# A helical minibinder against yeast PET54

The starting design was a 102-residue minibinder that laid its first helix across strands and loops of PET54, a protein from Saccharomyces cerevisiae, with support from its second helix. Every structure and binding effect described here was computed rather than measured.

Target sequence: MKASSKAIKLVLDHLKSTGRVLGSVESGNSATISEKTASVNKQQQLQEKKPSVLQYRSYNPYLVKEDFLSILPENLYKKRGQFTNELDFQLMKVRDPKYFQFKDQYYLFFNDYNSLTEYIKLTKHSRINKIRVKMTPLAQPLPTLLTKLQRYSKNLYNAFRSSEQYFEGLNEKVDVSGEFTTNQLRSILDSVEEIENKSVLVWNIPTKLRSHDILNYFWFYNIRSSFKIYWDDEMKRNLRFISFENSHDAYRFKRNYHGLLAKELLTLSEKGDAADYSLEMDDSKILIEHLSE

Starting binder sequence: SDEVRYLLERARFLLFYAQWLIRFAEYLADQGDYETAIELFNEALEILEKALDLLDQARKKAEELGDPSLAEKIRDLMKEAREKLEEAEELIQRAEQMLKER

Predicted starting complex, target first:
Amino acid sequence: MKASSKAIKLVLDHLKSTGRVLGSVESGNSATISEKTASVNKQQQLQEKKPSVLQYRSYNPYLVKEDFLSILPENLYKKRGQFTNELDFQLMKVRDPKYFQFKDQYYLFFNDYNSLTEYIKLTKHSRINKIRVKMTPLAQPLPTLLTKLQRYSKNLYNAFRSSEQYFEGLNEKVDVSGEFTTNQLRSILDSVEEIENKSVLVWNIPTKLRSHDILNYFWFYNIRSSFKIYWDDEMKRNLRFISFENSHDAYRFKRNYHGLLAKELLTLSEKGDAADYSLEMDDSKILIEHLSE
Amino acid sequence: SDEVRYLLERARFLLFYAQWLIRFAEYLADQGDYETAIELFNEALEILEKALDLLDQARKKAEELGDPSLAEKIRDLMKEAREKLEEAEELIQRAEQMLKER
Repeated sequence: MKASSKAIKLVLDHLKSTGRVLGSVESGNSATISEKTASVNKQQQLQEKKPSVLQYRSYNPYLVKEDFLSILPENLYKKRGQFTNELDFQLMKVRDPKYFQFKDQYYLFFNDYNSLTEYIKLTKHSRINKIRVKMTPLAQPLPTLLTKLQRYSKNLYNAFRSSEQYFEGLNEKVDVSGEFTTNQLRSILDSVEEIENKSVLVWNIPTKLRSHDILNYFWFYNIRSSFKIYWDDEMKRNLRFISFENSHDAYRFKRNYHGLLAKELLTLSEKGDAADYSLEMDDSKILIEHLSE
Repeated sequence: SDEVRYLLERARFLLFYAQWLIRFAEYLADQGDYETAIELFNEALEILEKALDLLDQARKKAEELGDPSLAEKIRDLMKEAREKLEEAEELIQRAEQMLKER
């Protein structure tokens, strides 16, 4: 459980550290010595500030904002439309920036540290799904956090637009210059949420179905972009990103196809020789994750 | 090295898939669909075993390249992945028991 999820997280962290990440730090920021000195001093000052962010570790990928609001004292969460803005937060499901996979944790972004501290006090004896909550202030410095979020946001935005932009952008430097503010965090989180609401991850769509076939077969869903993020030739498993013009179609797509046998999709599409599909991935299920759920 | 990075990337992908399979299988078992849950748990075991093999290859290559710190980190990852594999085997046994009691 935690150990298994921790192992997956550590592999992800190691893959980032061993990959081509040099462009994000050593990029052509060729500022003068004076400009570099000033930039370094500002970076050090920001690295000493702690962001007003709580980390919640959980294997459950289905937690939503209401799960975190409902553990507040009853009178406070019932007034959230008027008063809970002072204790309000933005919830983010933490995902890997390459495969967009859930990393067994959530971030709660507060307006200020006093609000974060108050939330901890009000919830320290609470439970979510019978599990005692342990909300931990994020230890990472603000610049490190913003760099991670900008990397994720850029990769997600590129994937939303096209496969070409996604793959070309994977190794591009992320701009981390300038002031790191709460408004900057909000802007990133709002753009991420908008795209996540319109996007799904799909395991095991038959490889015979190219992006053109996906668009033609699912024409009712207003698909914006569809491409394979990764394919393992030996294991015959793949992960596809599909984005939609609206969130309703993303939800409807998951509702209608999650858990379907992959061979049944081939049969419905009337694609290729029936004997061919029976020899490949016969027992695989199409597994769909909506990014905002 | 490029070889170590490739091996770790494949392992990373397979570990994500195995975790997704386990989560969905646990959901199905909670709904009483133990037969399907066992099928998915067994697929997750196969995927985990392959991921462990790739990690072992990466560890050996890291040692050949003179990077014992990376090799040790990979070994720790392998230990944790083996623990998950054992947990999945226990989940299968539990699901099989529930099937027999129906």

Helix 1 presented an aromatic face made of Phe13, Phe16, Tyr17, Trp20 and Phe24, much of it gathered around the target's Trp203. Salt bridges flanked this face: the binder's Arg10 paired with target Asp232 and Glu234, its Arg23 with Asp104, and its Glu43 with Arg237. Each mutant was compared with the template, meaning the best design up to that point.

## Along the face of helix 1

R12Y in helix 1, together with R102K at the C-terminus, reduced predicted binding. The binder's Arg12 had formed a salt bridge with target Asp96. Tyrosine kept the contact with target Tyr99 and reached Ile8 and Leu12 there, but that packing may not have repaid the lost charge pair. Position 102 had no lasting partner either way. Neither substitution was kept.

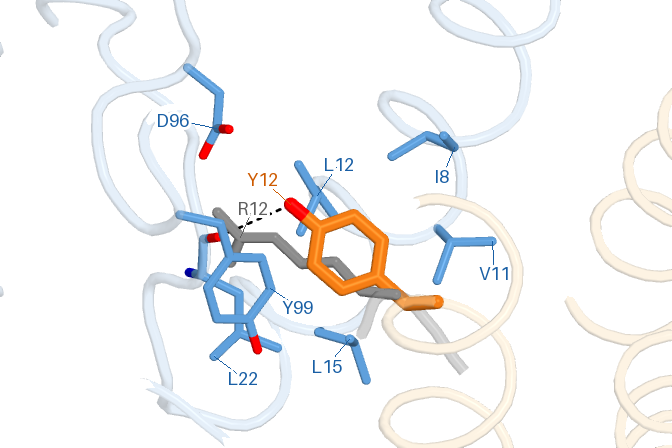
R12Y is shown near target Ile8, Leu12, Asp96 and Tyr99, with the old side chain gray, the new one orange and target residues blue. Dashes in these pictures mark polar contacts in a single prediction; only those that persist from model to model count as bonds in the text.

With F24L and R102K, predicted binding was essentially unchanged. The binder's Phe24 had rested against target His258 and Leu287, which the smaller leucine only grazed in a shifted pose. This suggested that the ring was dispensable, though the template retained it.

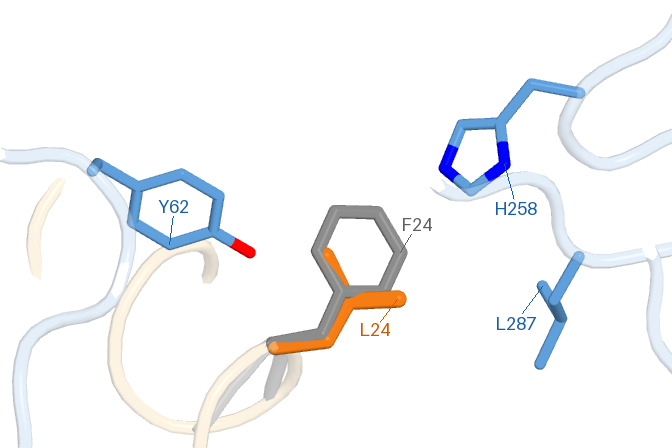
F24L is shown with target Tyr62, His258 and Leu287, the old binder overlaid on the new pose.

Combining F16M, L28E and R102K reduced predicted binding, and the mutant was dropped. Met16 preserved phenylalanine's contacts with target Tyr99 and Gln101 but lost Asp96, while binder Phe13 slipped off target Arg237. Positions 28 and 102 had no stable hold on the target, although a new charge at 28 could have affected the binder itself. No single substitution could be blamed.

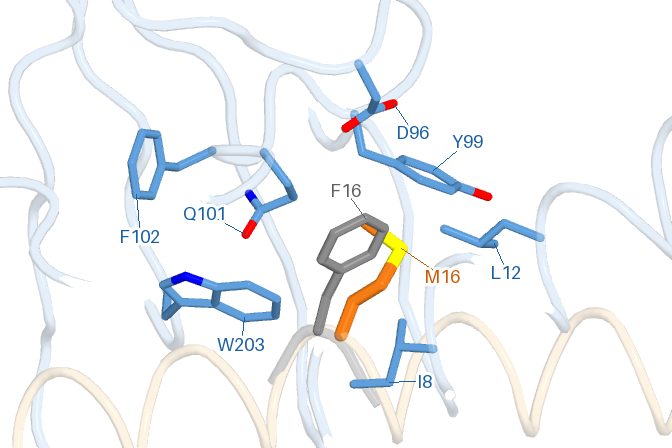
F16M is shown among target residues including Asp96, Tyr99, Gln101 and Trp203.

## The flank of helix 3

E87Q alone improved predicted binding and entered the template. Glu87 had made no regular contact, whereas the neutral glutamine brushed target His14, Leu15 and Thr18. As the pose moved, binder Leu40 met target Lys285 and binder Arg12 left target Tyr99. The repositioning may have mattered more than glutamine's own light contacts.

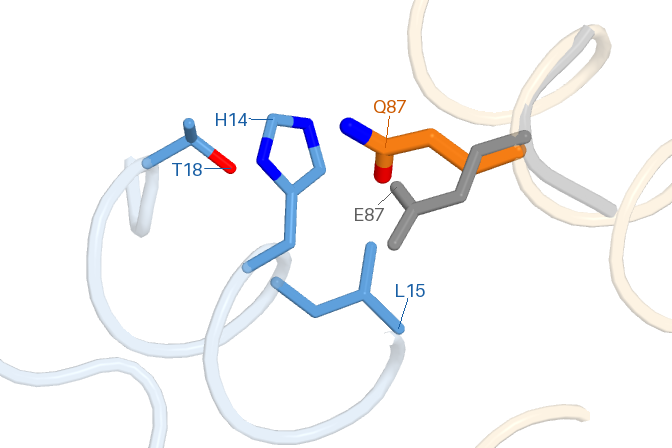
E87Q is shown beside target His14, Leu15 and Thr18, with the old binder superimposed on the new pose.

## Around the target's Trp203

Predicted binding was sharply reduced by F16L. In the template, Phe16 lay against target Tyr99, Gln101 and Trp203; with leucine, the binder could not be placed reliably. Hydrophobicity alone thus seemed insufficient, perhaps because the short, branched side chain lacked the necessary reach or shape. Phe16 stayed.

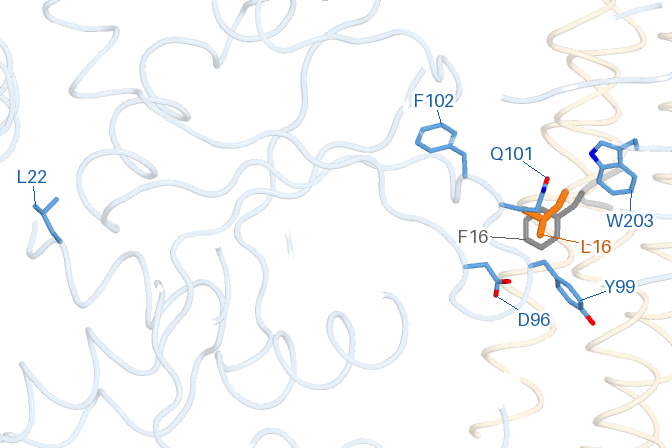
F16L is shown with target residues including Tyr99, Gln101, Phe102 and Trp203.

The mutant carrying Y17V and the loop substitution G32M had greatly reduced predicted binding and was discarded. The binder's Tyr17 had packed against target Trp203 and hydrogen-bonded to Asn204 and Arg237, while its Gly32 had no steady partner. No dependable pose emerged. Valine, with neither ring nor hydroxyl, was the likelier cause, although replacing a flexible loop glycine could also have strained the fold.

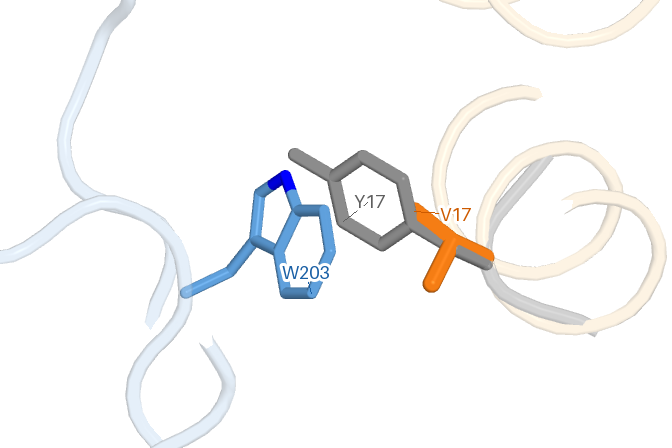
Y17V is shown beside target Trp203, with the old binder laid over the new pose.

## The rim formed by helices 1 and 3

Y27E, Q87L and E90Q together left predicted binding about the same. Unlike the tyrosine it replaced, Glu27 hydrogen-bonded to target Tyr62 and His258. Leu87 settled against target Val11, Leu12 and Leu15, and Gln90 skimmed that patch. However, binder Arg23 came near target Lys16, and repulsion between these positive charges may have offset the gains. The template was retained.

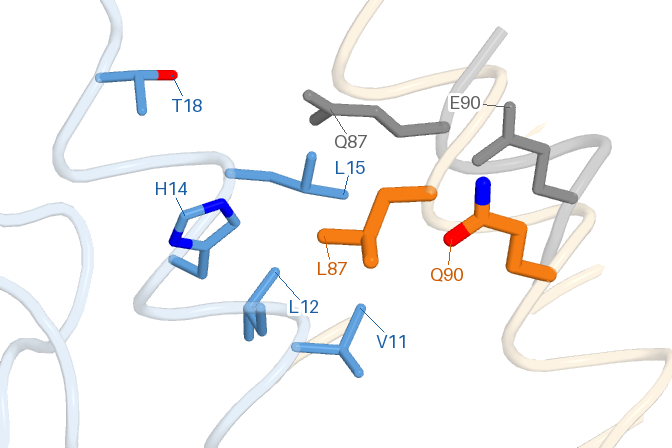
Q87L and E90Q are shown with target Val11, Leu12, His14, Leu15 and Thr18.

Pairing Y27E with Q87F slightly improved predicted binding, and both were carried forward. Glu27 gained a hydrogen bond to target Tyr62, and binder Arg23 gained one to the backbone of target Tyr59. Phe87 gave up glutamine's glancing contacts without finding others. The new polar contacts offered a plausible explanation, but neither substitution was tested alone.

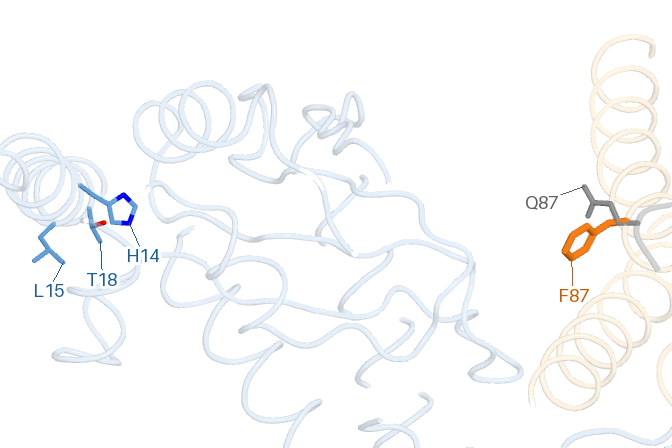
Q87F is shown with target His14, Leu15 and Thr18.

Predicted binding hardly moved with Y6R, M98K and R102K, which were not adopted. These positions, near the ends of the binder, engaged the target neither before nor after. A shift in pose brought binder Phe87 against target Val11 without evident benefit.

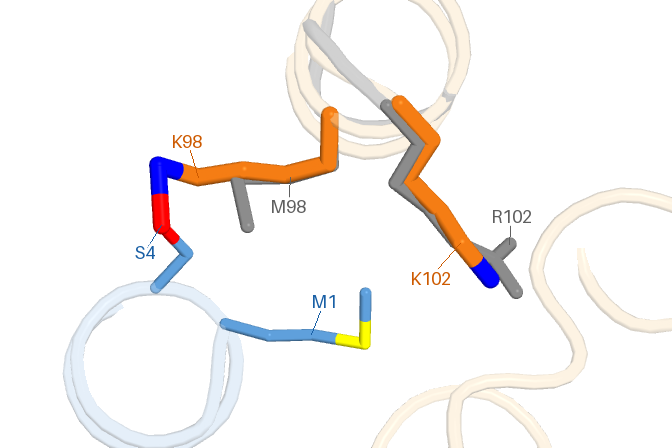
M98K and R102K are shown with target Met1 and Ser4, the old binder overlaid on the new pose.

## The middle of helix 1 and its surroundings

R10Y, F16K, R23H and E43Q in combination reduced predicted binding severely. The substitutions removed the charges that had paired with target Asp232, Glu234, Asp104 and Arg237, and put a charged lysine where Phe16 had met target Tyr99 and Trp203. Lost charge pairing and poorer packing probably both contributed, but there was no trustworthy pose to inspect. The template stood.

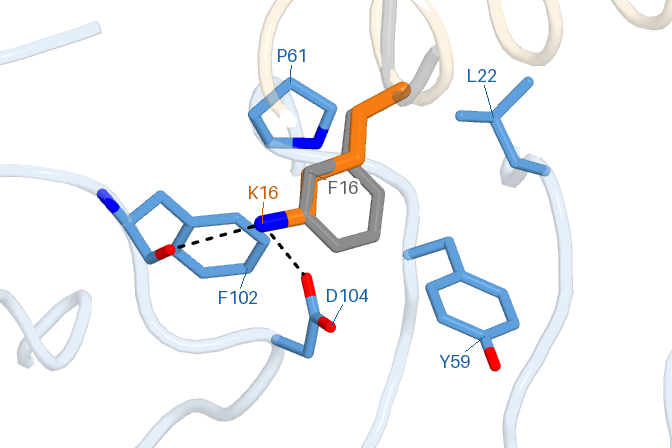
F16K is shown with target Leu22, Tyr59, Pro61, Phe102 and Asp104, the old binder superimposed on the new pose.

A mutant with F16M, E27Y, F87Y and R102K showed improved predicted binding and became the template. Met16 held target Tyr99 and Gln101 but released Asp96 and Trp203. The restored Tyr27 packed against target Tyr62 in place of the hydrogen bond, while positions 87 and 102 stayed unengaged. Binder Trp20 gained packing with target Leu287, and binder Arg23 with target Phe102, as the binder's Glu9 and Arg12 lost their salt bridges. Better packing farther along helix 1 may have outweighed those losses. Since F16M had also appeared in a less favorable mutant, its value probably depended on context.

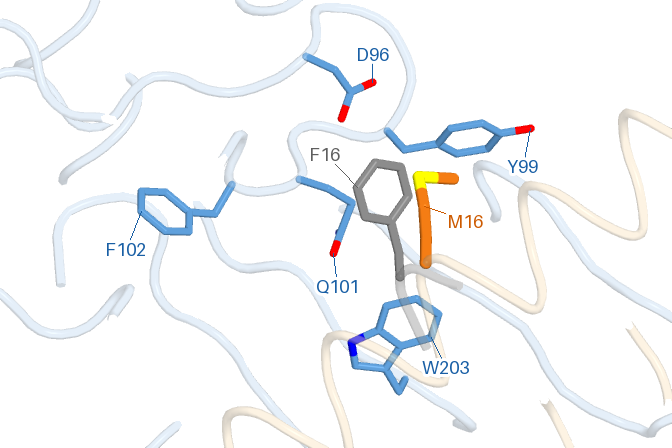
F16M is shown with target Asp96, Tyr99, Gln101, Phe102 and Trp203.

Introducing M16F, Y87L and M98K reduced predicted binding, so none was kept. Phe16 recovered target Asp96 and Trp203, and binder Glu9 regained its salt bridge to target Lys98. Leu87 grazed target Leu15, while the binder's own Lys98 found no partner. Meanwhile, binder Arg23 and Tyr27 lost their packing with target Phe102 and Tyr62, respectively. This partial reversal again suggested that their packing was worth more than the recovered contacts.

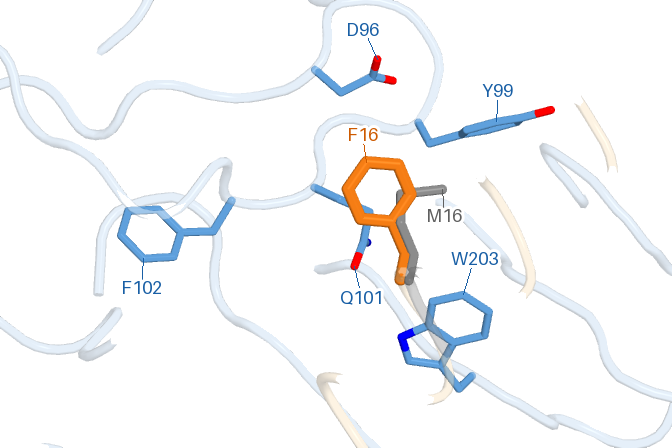
M16F is shown with target Asp96, Tyr99, Gln101, Phe102 and Trp203, the old binder laid over the new pose.

After R12K and Y87E, predicted binding was roughly unchanged, and the template remained. Neither position held the target before or after. Glutamate was apparently tolerated at 87 here, so the earlier gain from E87Q did not imply a general penalty for negative charge at that site.

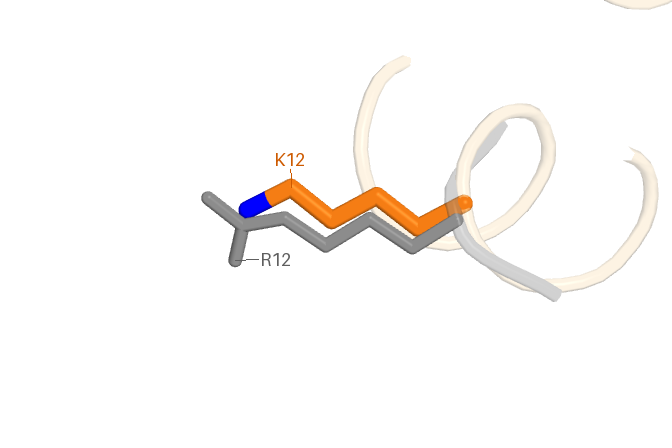
R12K is shown with no target residue near enough to be drawn.

W20F with Y87E reduced predicted binding and was set aside. Phe20 still lay against target Trp203 and Leu287 but lost tryptophan's packing and hydrogen bond with target Glu289; phenylalanine has no ring NH to donate. Position 87 remained unengaged, and contacts gained by binder Glu9 did not compensate. Because Y87E had been tolerated in the preceding mutant, W20F was the probable cause.

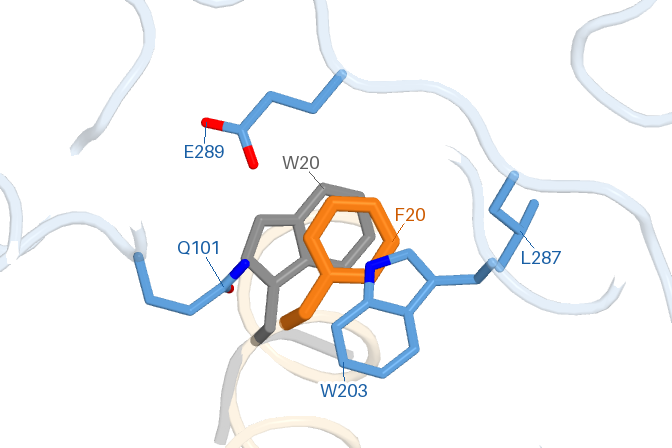
W20F is shown with target Gln101, Trp203, Leu287 and Glu289, the old binder overlaid on the new pose.

## The whole interface

The best design differed from the start by F16M, E87Y and R102K. Its predicted binding was greatly improved over the starting design, although the modelled interface carried only moderate confidence.

Final binder sequence: SDEVRYLLERARFLLMYAQWLIRFAEYLADQGDYETAIELFNEALEILEKALDLLDQARKKAEELGDPSLAEKIRDLMKEAREKLEYAEELIQRAEQMLKEK

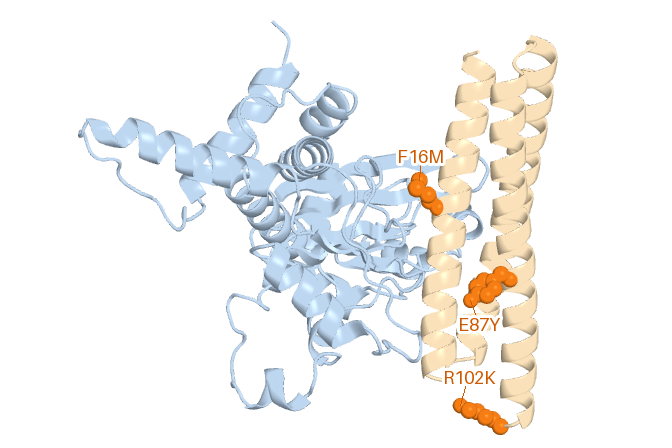
The final complex is shown with the target pale blue, the binder pale orange and side chains that differ from the start as orange spheres.

The predictions favored an aromatic core on helix 1 around target Trp203: Phe13 for broad packing, though it was never varied, Tyr17 for packing and a hydrogen bond to target Asn204, and Trp20 for an indole reaching target Glu289. Position 16 suited methionine or phenylalanine, depending on the accompanying substitutions. Every template also kept complementary charges at binder Arg10, Arg23, Glu43 and Lys50, and the best placed Arg23 against target Phe102 and Tyr27 against target Tyr62. Binder positions 24 and 87 were more permissive.

The predictions argued most directly against leucine at 16. From combined substitutions, they also disfavored lysine there, valine at 17, phenylalanine at 20, and removing the flanking salt bridges together. Extra contacts at the rim were not, by themselves, a dependable route to improved predicted binding.